The target is a bacterial phosphatidylethanolamine-binding protein: MSQFNFQAEAFANGEMIPVQLTCDGKNVSPRLKWQGVPAGAKSLALIMEDPDSPMGVFVHWSLYNIEPTLTALPEALEKLTHLPGIGTQGLNDFDAVGYDGPCPSCGSSHHYTFDLYALDLPPQLPAALPGADLKKAIQGHIIASAHYTGEYARCGEA

The starting design is a 63-residue minibinder: RSERRIRRLYRRFRKRMKRFKRDMRERRERAGGNAGLSREDQEKFYRIMEEEKEEFEELLEEQ

The target's site combines a nonpolar surface (Pro54, Met55, Phe58, Phe94 and Cys103) with polar Asp50, His60 and Ser105 and charged Asp24, Asp95 and Arg154. The binder meets it with two helices and their connecting loop. All structures and outcomes here are computed, with no experimental affinity measurements behind them. Each round alters binder residues in the current lead, initially the starting design.

## Round 1: position 28

Methionine goes in place of Arg28, a first-helix residue that rests against the target's Ala96. The swap is predicted to be severely damaging, and the variant cannot be placed reliably on the target. Arginine's charge may matter near the target's Asp95, but its contacts do not explain so large an effect.

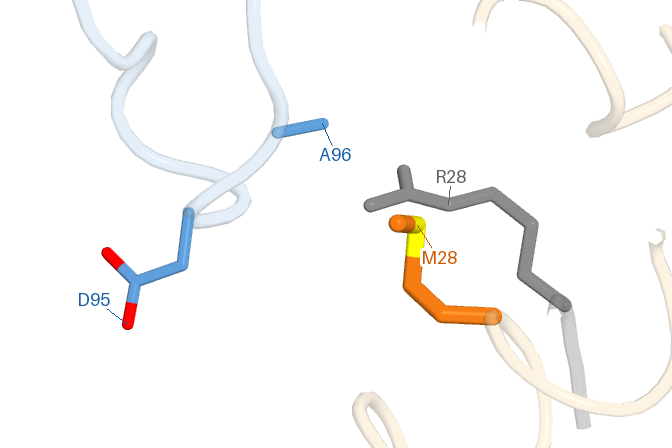
Methionine in place of Arg28 is overlaid on the earlier pose near Asp95 and Ala96, with the old side chain gray, the new one orange and target residues blue. Dashes in these pictures mark polar contacts in a single prediction; the text goes by what most predictions agree on, which may be fewer bonds.

## Round 2: positions 21 and 35

This round puts leucine in place of Lys21 and valine in place of Ala35. Lys21, in the first helix, forms a salt bridge with the target's Asp95 and a hydrogen bond to the Asp93 backbone, while Ala35 in the loop has no lasting contact. The result is a large predicted loss, with no dependable binding arrangement. Leucine can make neither of lysine's bonds, although valine may share the blame.

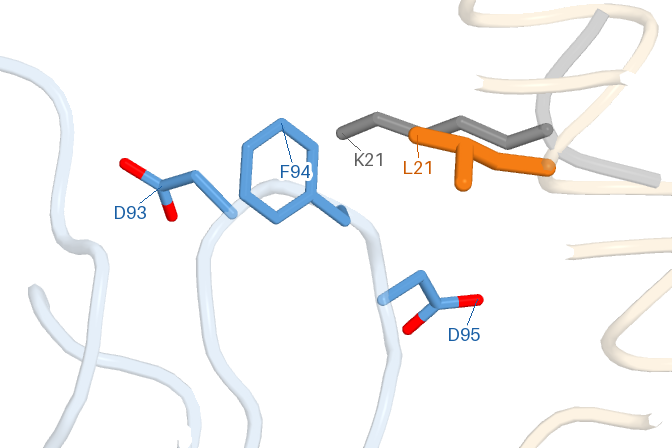
Leucine in place of Lys21 is shown with the target's Asp93, Phe94 and Asp95.

## Round 3: positions 21 and 45

Leucine in place of Lys21, the partner of the target's Asp95, now comes with leucine in place of Phe45, a second-helix residue lying against the target's Phe58 and Phe94. This variant is far inferior by the score, and its placement is uncertain. It gives up both a charge and an aromatic ring, whose effects cannot be separated here.

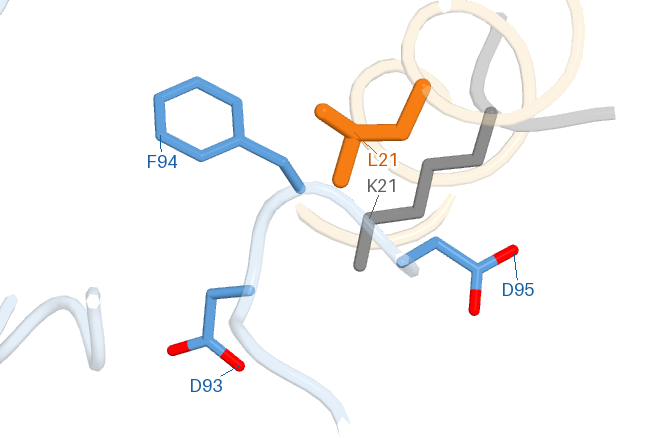
Leucine replaces Lys21 beside target residues Asp93, Phe94 and Asp95.

## Round 4: positions 24, 42 and 50

The swaps are glutamine in place of Met24, glutamate in place of Gln42 and lysine in place of Glu50. Met24 touches the target's Phe94, Gln42 touches Phe94 and Cys103, and Glu50 lies against Pro54 while hydrogen-bonding to Ser105. Predicted affinity is much lower, and no convincing complex emerges. Added polarity around Phe94 is a plausible cause, as is the charge reversal at binder position 50.

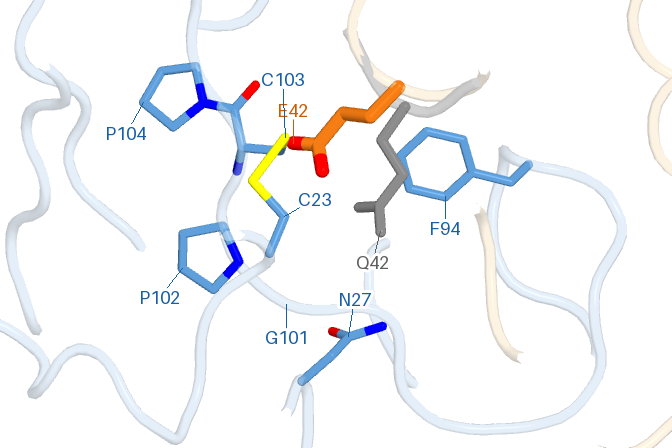
Glutamate in place of Gln42 is overlaid on the earlier pose near the target's Cys23, Phe94 and Cys103.

## Round 5: positions 6 and 42

Leucine goes in place of Ile6, which has no regular target contact, and methionine in place of Gln42, which meets the target's Phe94 and Cys103. The pair gives a predicted gain and is carried into the current lead. Leu6 stays off the interface, while Met42 keeps glutamine's contacts and adds the target's Cys23 and Asp100. A flexible nonpolar chain probably suits this spot, though the round does not isolate it.

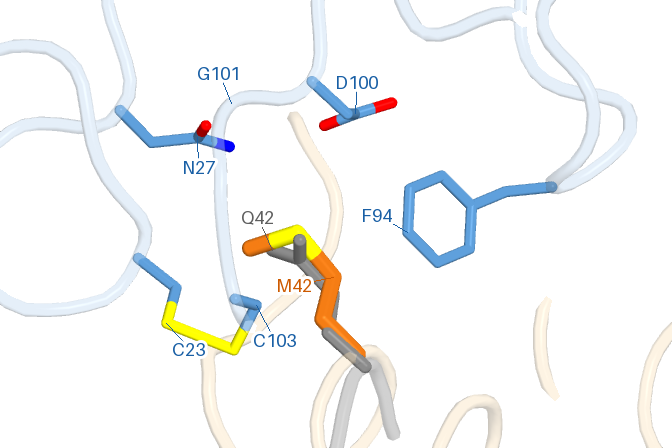
Methionine in place of Gln42 is shown with the target's Cys23, Phe94, Asp100 and Cys103.

## Round 6: positions 37 and 53

This variant carries histidine in place of Leu37 and tryptophan in place of Lys53. From the loop, Leu37 covers the target's Phe94, Ala96 and Asp100; Lys53 touches Pro54. A large predicted loss follows. His37 hydrogen-bonds to the Phe94 backbone but leaves Asp100, and Trp53 adds Met55. Elsewhere, binder Lys21 loses its salt bridge and binder Tyr46 parts from the target's Pro54 and Pro104, suggesting that the new rings shift the whole fit.

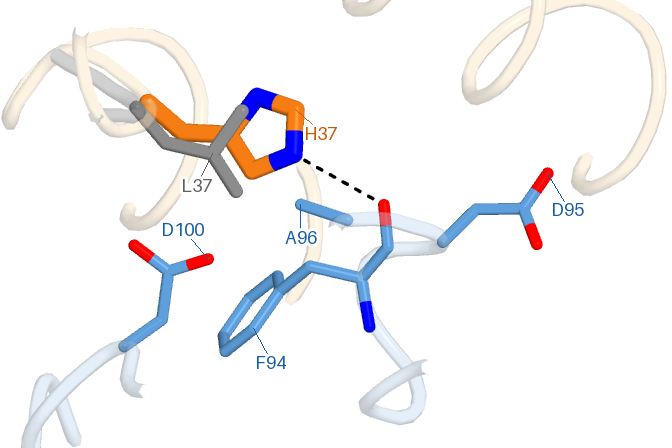
Histidine in place of Leu37 is shown with the target's Phe94, Ala96 and Asp100.

## Round 7: positions 39, 43 and 56

The second helix receives lysine in place of Arg39, aspartate in place of Glu43 and isoleucine in place of Phe56. Arg39 pairs with the target's Asp24, Glu43 pairs with Arg154, and Phe56 leans on Met55. The set is predicted to be tolerated, with essentially no change, and is not kept. Both salt bridges survive, although Asp43 no longer nestles against Arg154 and Ile56 only grazes Met55. Preserving the charges may be enough here.

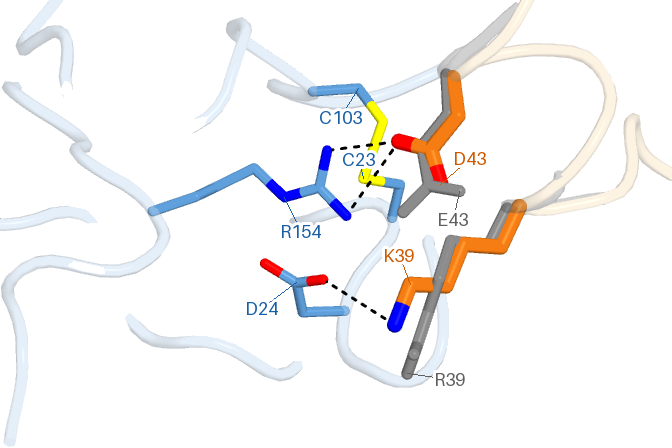
Lysine in place of Arg39 and aspartate in place of Glu43 are shown with the target's Cys23, Asp24 and Arg154.

## Round 8: positions 21, 43 and 49

The swaps are proline in place of Lys21, glycine in place of Glu43 and valine in place of Met49. The first two residues form salt bridges with the target's Asp95 and Arg154 respectively, and Met49 spans Pro54, Met55 and Phe58. The variant is much inferior by the score and has no trustworthy position on the target. Lost charges, valine's shorter reach and the tendency of proline and glycine to destabilize helices could all contribute.

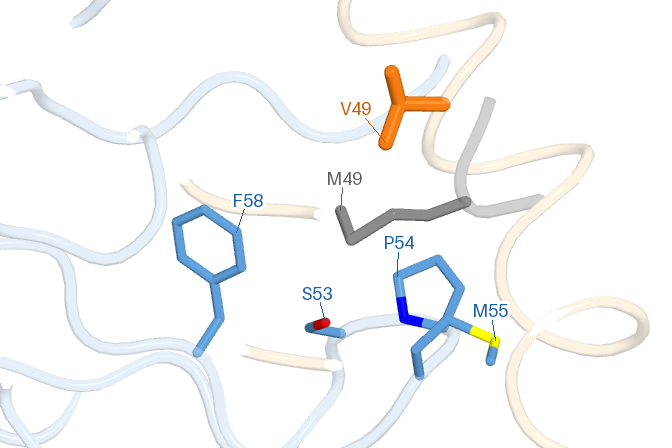
Valine in place of Met49 is overlaid on the earlier pose near the target's Pro54, Met55 and Phe58.

## Round 9: position 21

The only swap is leucine in place of Lys21, which pairs with the target's Asp95. Predicted affinity is lower. Leu21 touches the target's Phe94 and Asp95, and binder Arg25 takes over the salt bridge, apparently without fully compensating. The loss is milder than in rounds 2 and 3, though the lead has since changed.

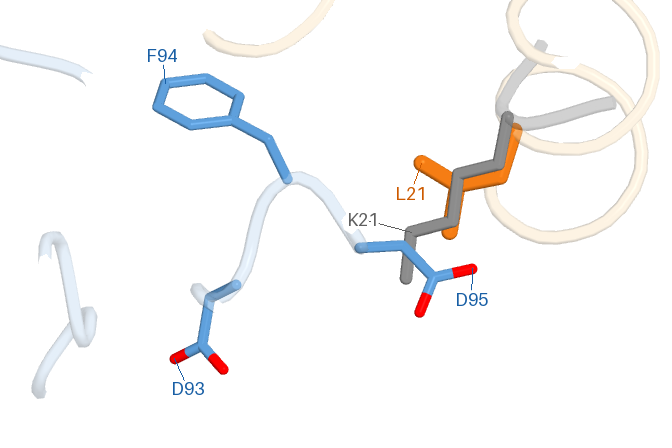
Leucine in place of Lys21 appears alongside the target's Asp93, Phe94 and Asp95.

## Round 10: positions 36 and 46

Glutamate goes in place of Gly36, a loop residue that brushes the target's Lys79 and Asp100, and asparagine in place of Tyr46. The tyrosine hydrogen-bonds to the target's Asp50 and His60, with its ring against Pro54, Phe94, Cys103 and Pro104. The combination is predicted to be highly damaging, leaving the complex poorly defined. Asparagine is probably too small to fill this pocket, and glutamate may strain the loop or repel Asp100.

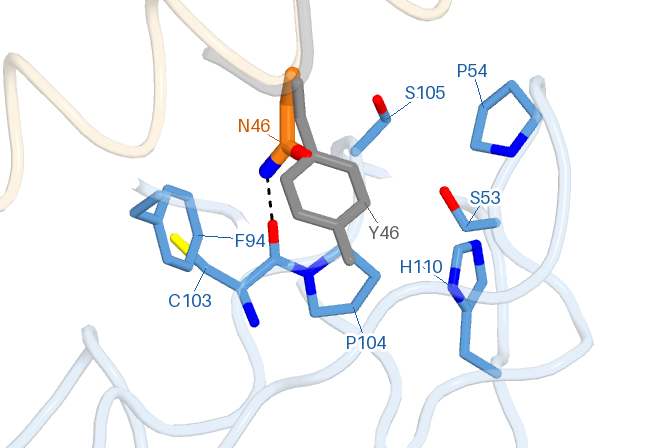
Asparagine in place of Tyr46 is shown with the target's Pro54, Phe94, Cys103 and Pro104.

## Round 11: position 21

Serine is tried in place of Lys21, the salt-bridge partner of the target's Asp95. The outcome is a predicted loss. Ser21 still touches Asp95, and binder Arg25 again supplies a substitute bridge. Since both a polar and a nonpolar replacement fall short, lysine's positive charge is probably what matters.

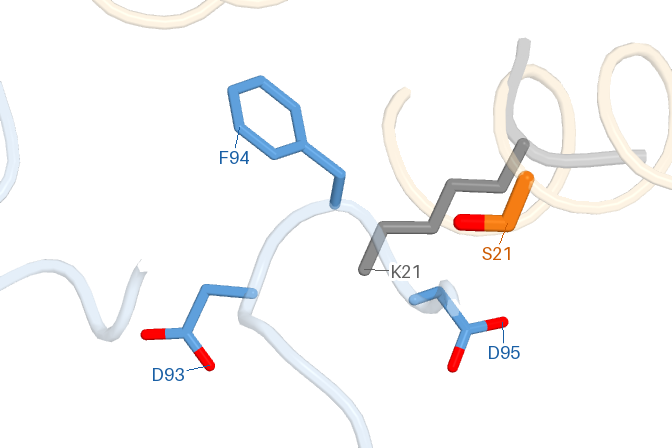
Serine in place of Lys21 is shown with the target's Asp93, Phe94 and Asp95.

## Round 12: position 46

Phenylalanine in place of Tyr46 removes the hydroxyl that bonds to the target's Asp50 and His60. The swap is predicted to be advantageous and joins the current lead. Phe46 keeps the target's Phe94 and Cys103, leaves Pro54 and Pro104, and gains Phe58. The ring may settle better without its hydroxyl, whose hydrogen bonds perhaps fail to repay the cost of burying it.

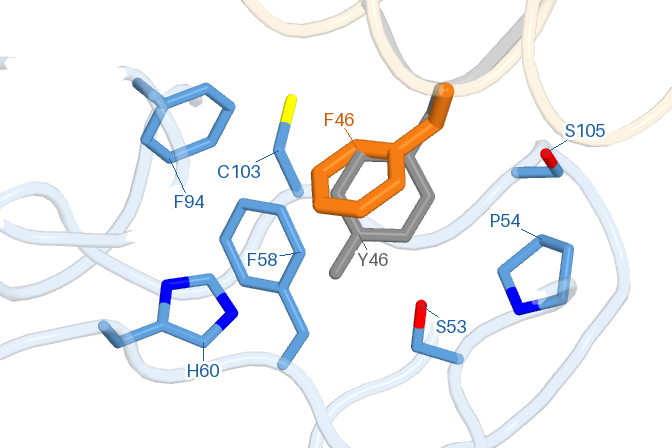
Phenylalanine in place of Tyr46 is shown with the target's Phe58, His60, Phe94 and Cys103.

## Round 13: position 42

Glutamine returns in place of Met42, which touches the target's Cys23, Phe94, Asp100 and Cys103. Predicted affinity is far lower. Gln42 retains only Phe94 and Cys103. Because binder Leu6 is still present, this swap isolates the value of methionine, which likely comes from fuller nonpolar packing.

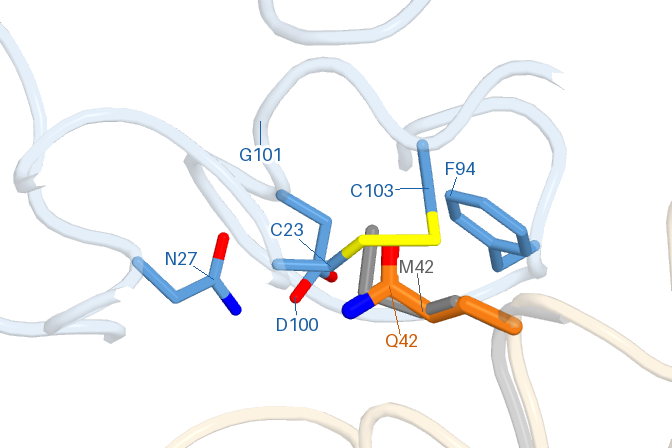
Glutamine in place of Met42 is shown with the target's Cys23, Phe94, Asp100 and Cys103.

## Round 14: positions 13 and 43

Leucine goes in place of Phe13, which rests on the target's Met55, and proline in place of Glu43, which pairs with Arg154. The predicted loss is large, and the binder finds no reliable orientation. Proline removes the charge and may distort the second helix, but a cost from the smaller Leu13 cannot be excluded.

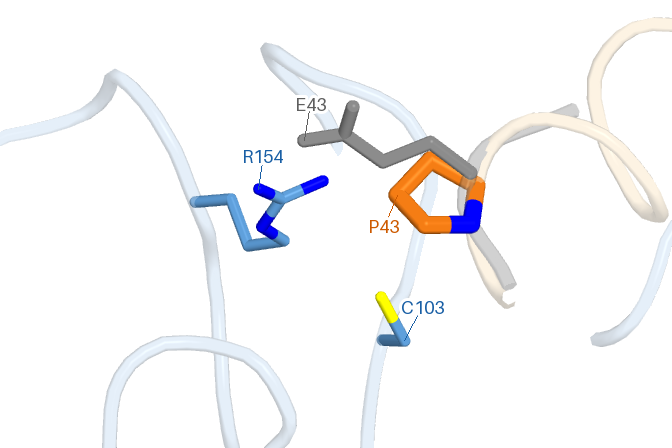
Proline in place of Glu43 is shown with the target's Cys103 and Arg154.

## Round 15: positions 39, 45 and 47

This round combines lysine in place of Arg39, leucine in place of Phe45 and aspartate in place of Arg47. Arg39 touches the target's Cys23 and pairs with Asp24, Phe45 meets Phe58 and Phe94, and Arg47 has no persistent contact. The variant is superior by the score and becomes the current lead.

Lys39 keeps the salt bridge and now also lies against Asp24, Leu45 keeps both aromatic partners, and Asp47 hydrogen-bonds to the target's Ser105. Binder residues Lys21, Met42 and Phe46 also pick up the target's Asp93 backbone, Asn27 and Pro54, respectively. The fit appears closer overall, but no single swap can be credited.

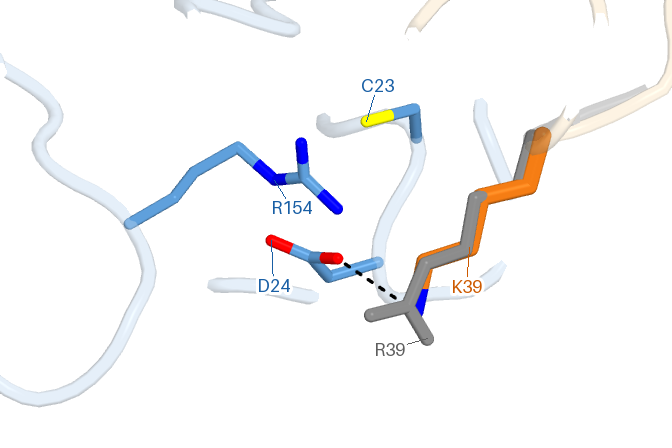
Lysine in place of Arg39 is shown with the target's Cys23, Asp24 and Arg154.

## Round 16: positions 21 and 46

The swaps are leucine in place of Lys21, which bonds to the target's Asp93 and Asp95, and tyrosine in place of Phe46, which sits among Pro54, Phe58, His60, Phe94, Cys103 and His110. Together they are predicted to be very damaging. Leu21 trades its polar bonds for contact with Phe94. Tyr46 regains hydrogen bonds to Asp50 and His60 but loses Cys103 and a backbone hydrogen bond to Ser105. Rounds 9 and 12 suggest that both swaps contribute.

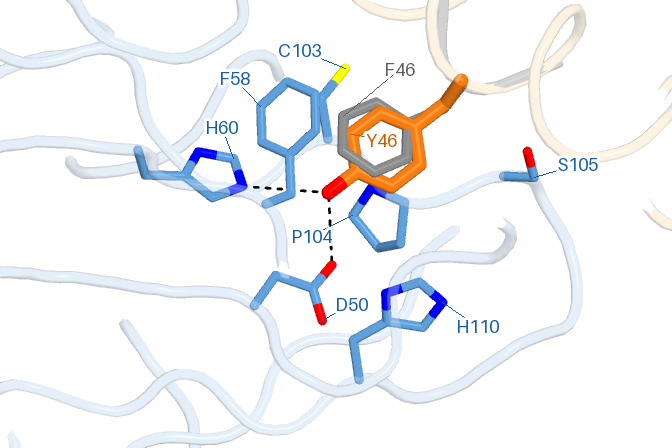
Tyrosine in place of Phe46 is shown with the target's Asp50, Phe58, His60 and Cys103.

## The final design

The best design is the lead from round 15, with a confidently modelled interface and a large predicted gain over the start. It carries the new residues Leu6, Lys39, Met42, Leu45, Phe46 and Asp47.

Its sequence is: RSERRLRRLYRRFRKRMKRFKRDMRERRERAGGNAGLSKEDMEKLFDIMEEEKEEFEELLEEQ

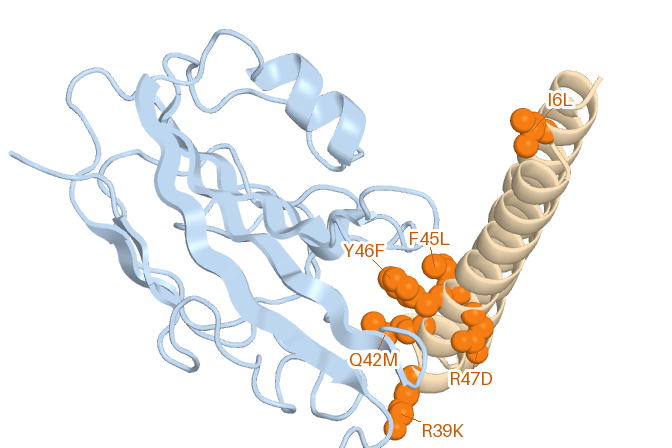
The final complex is shown with the target pale blue, the binder pale orange and the side chains that differ from the start as orange spheres.

## What the target wants

The predictions favor a nonpolar center on the binder's second helix. The firmest evidence supports methionine at position 42, against the target's Cys23, Phe94 and Cys103, and phenylalanine at 46, among Phe58, Phe94 and Cys103. Binder Met24, Leu37, Leu45 and Met49 extend this surface, though none is tested alone, and position 45 need not be aromatic.

Around that center, the predictions favor binder Lys21 opposite the target's Asp95, and Arg28 over methionine beside Ala96. Combined swaps also point to a positive residue at 39 for the target's Asp24, an acidic one at 43 for Arg154, and possibly aspartate at 47 for Ser105.

The choices to avoid, by these predictions, are neutral residues at 21, polar ones at 42 and probably proline or glycine at helical contact positions. At 46, a plain aromatic ring is favored even over one that offers extra hydrogen bonds.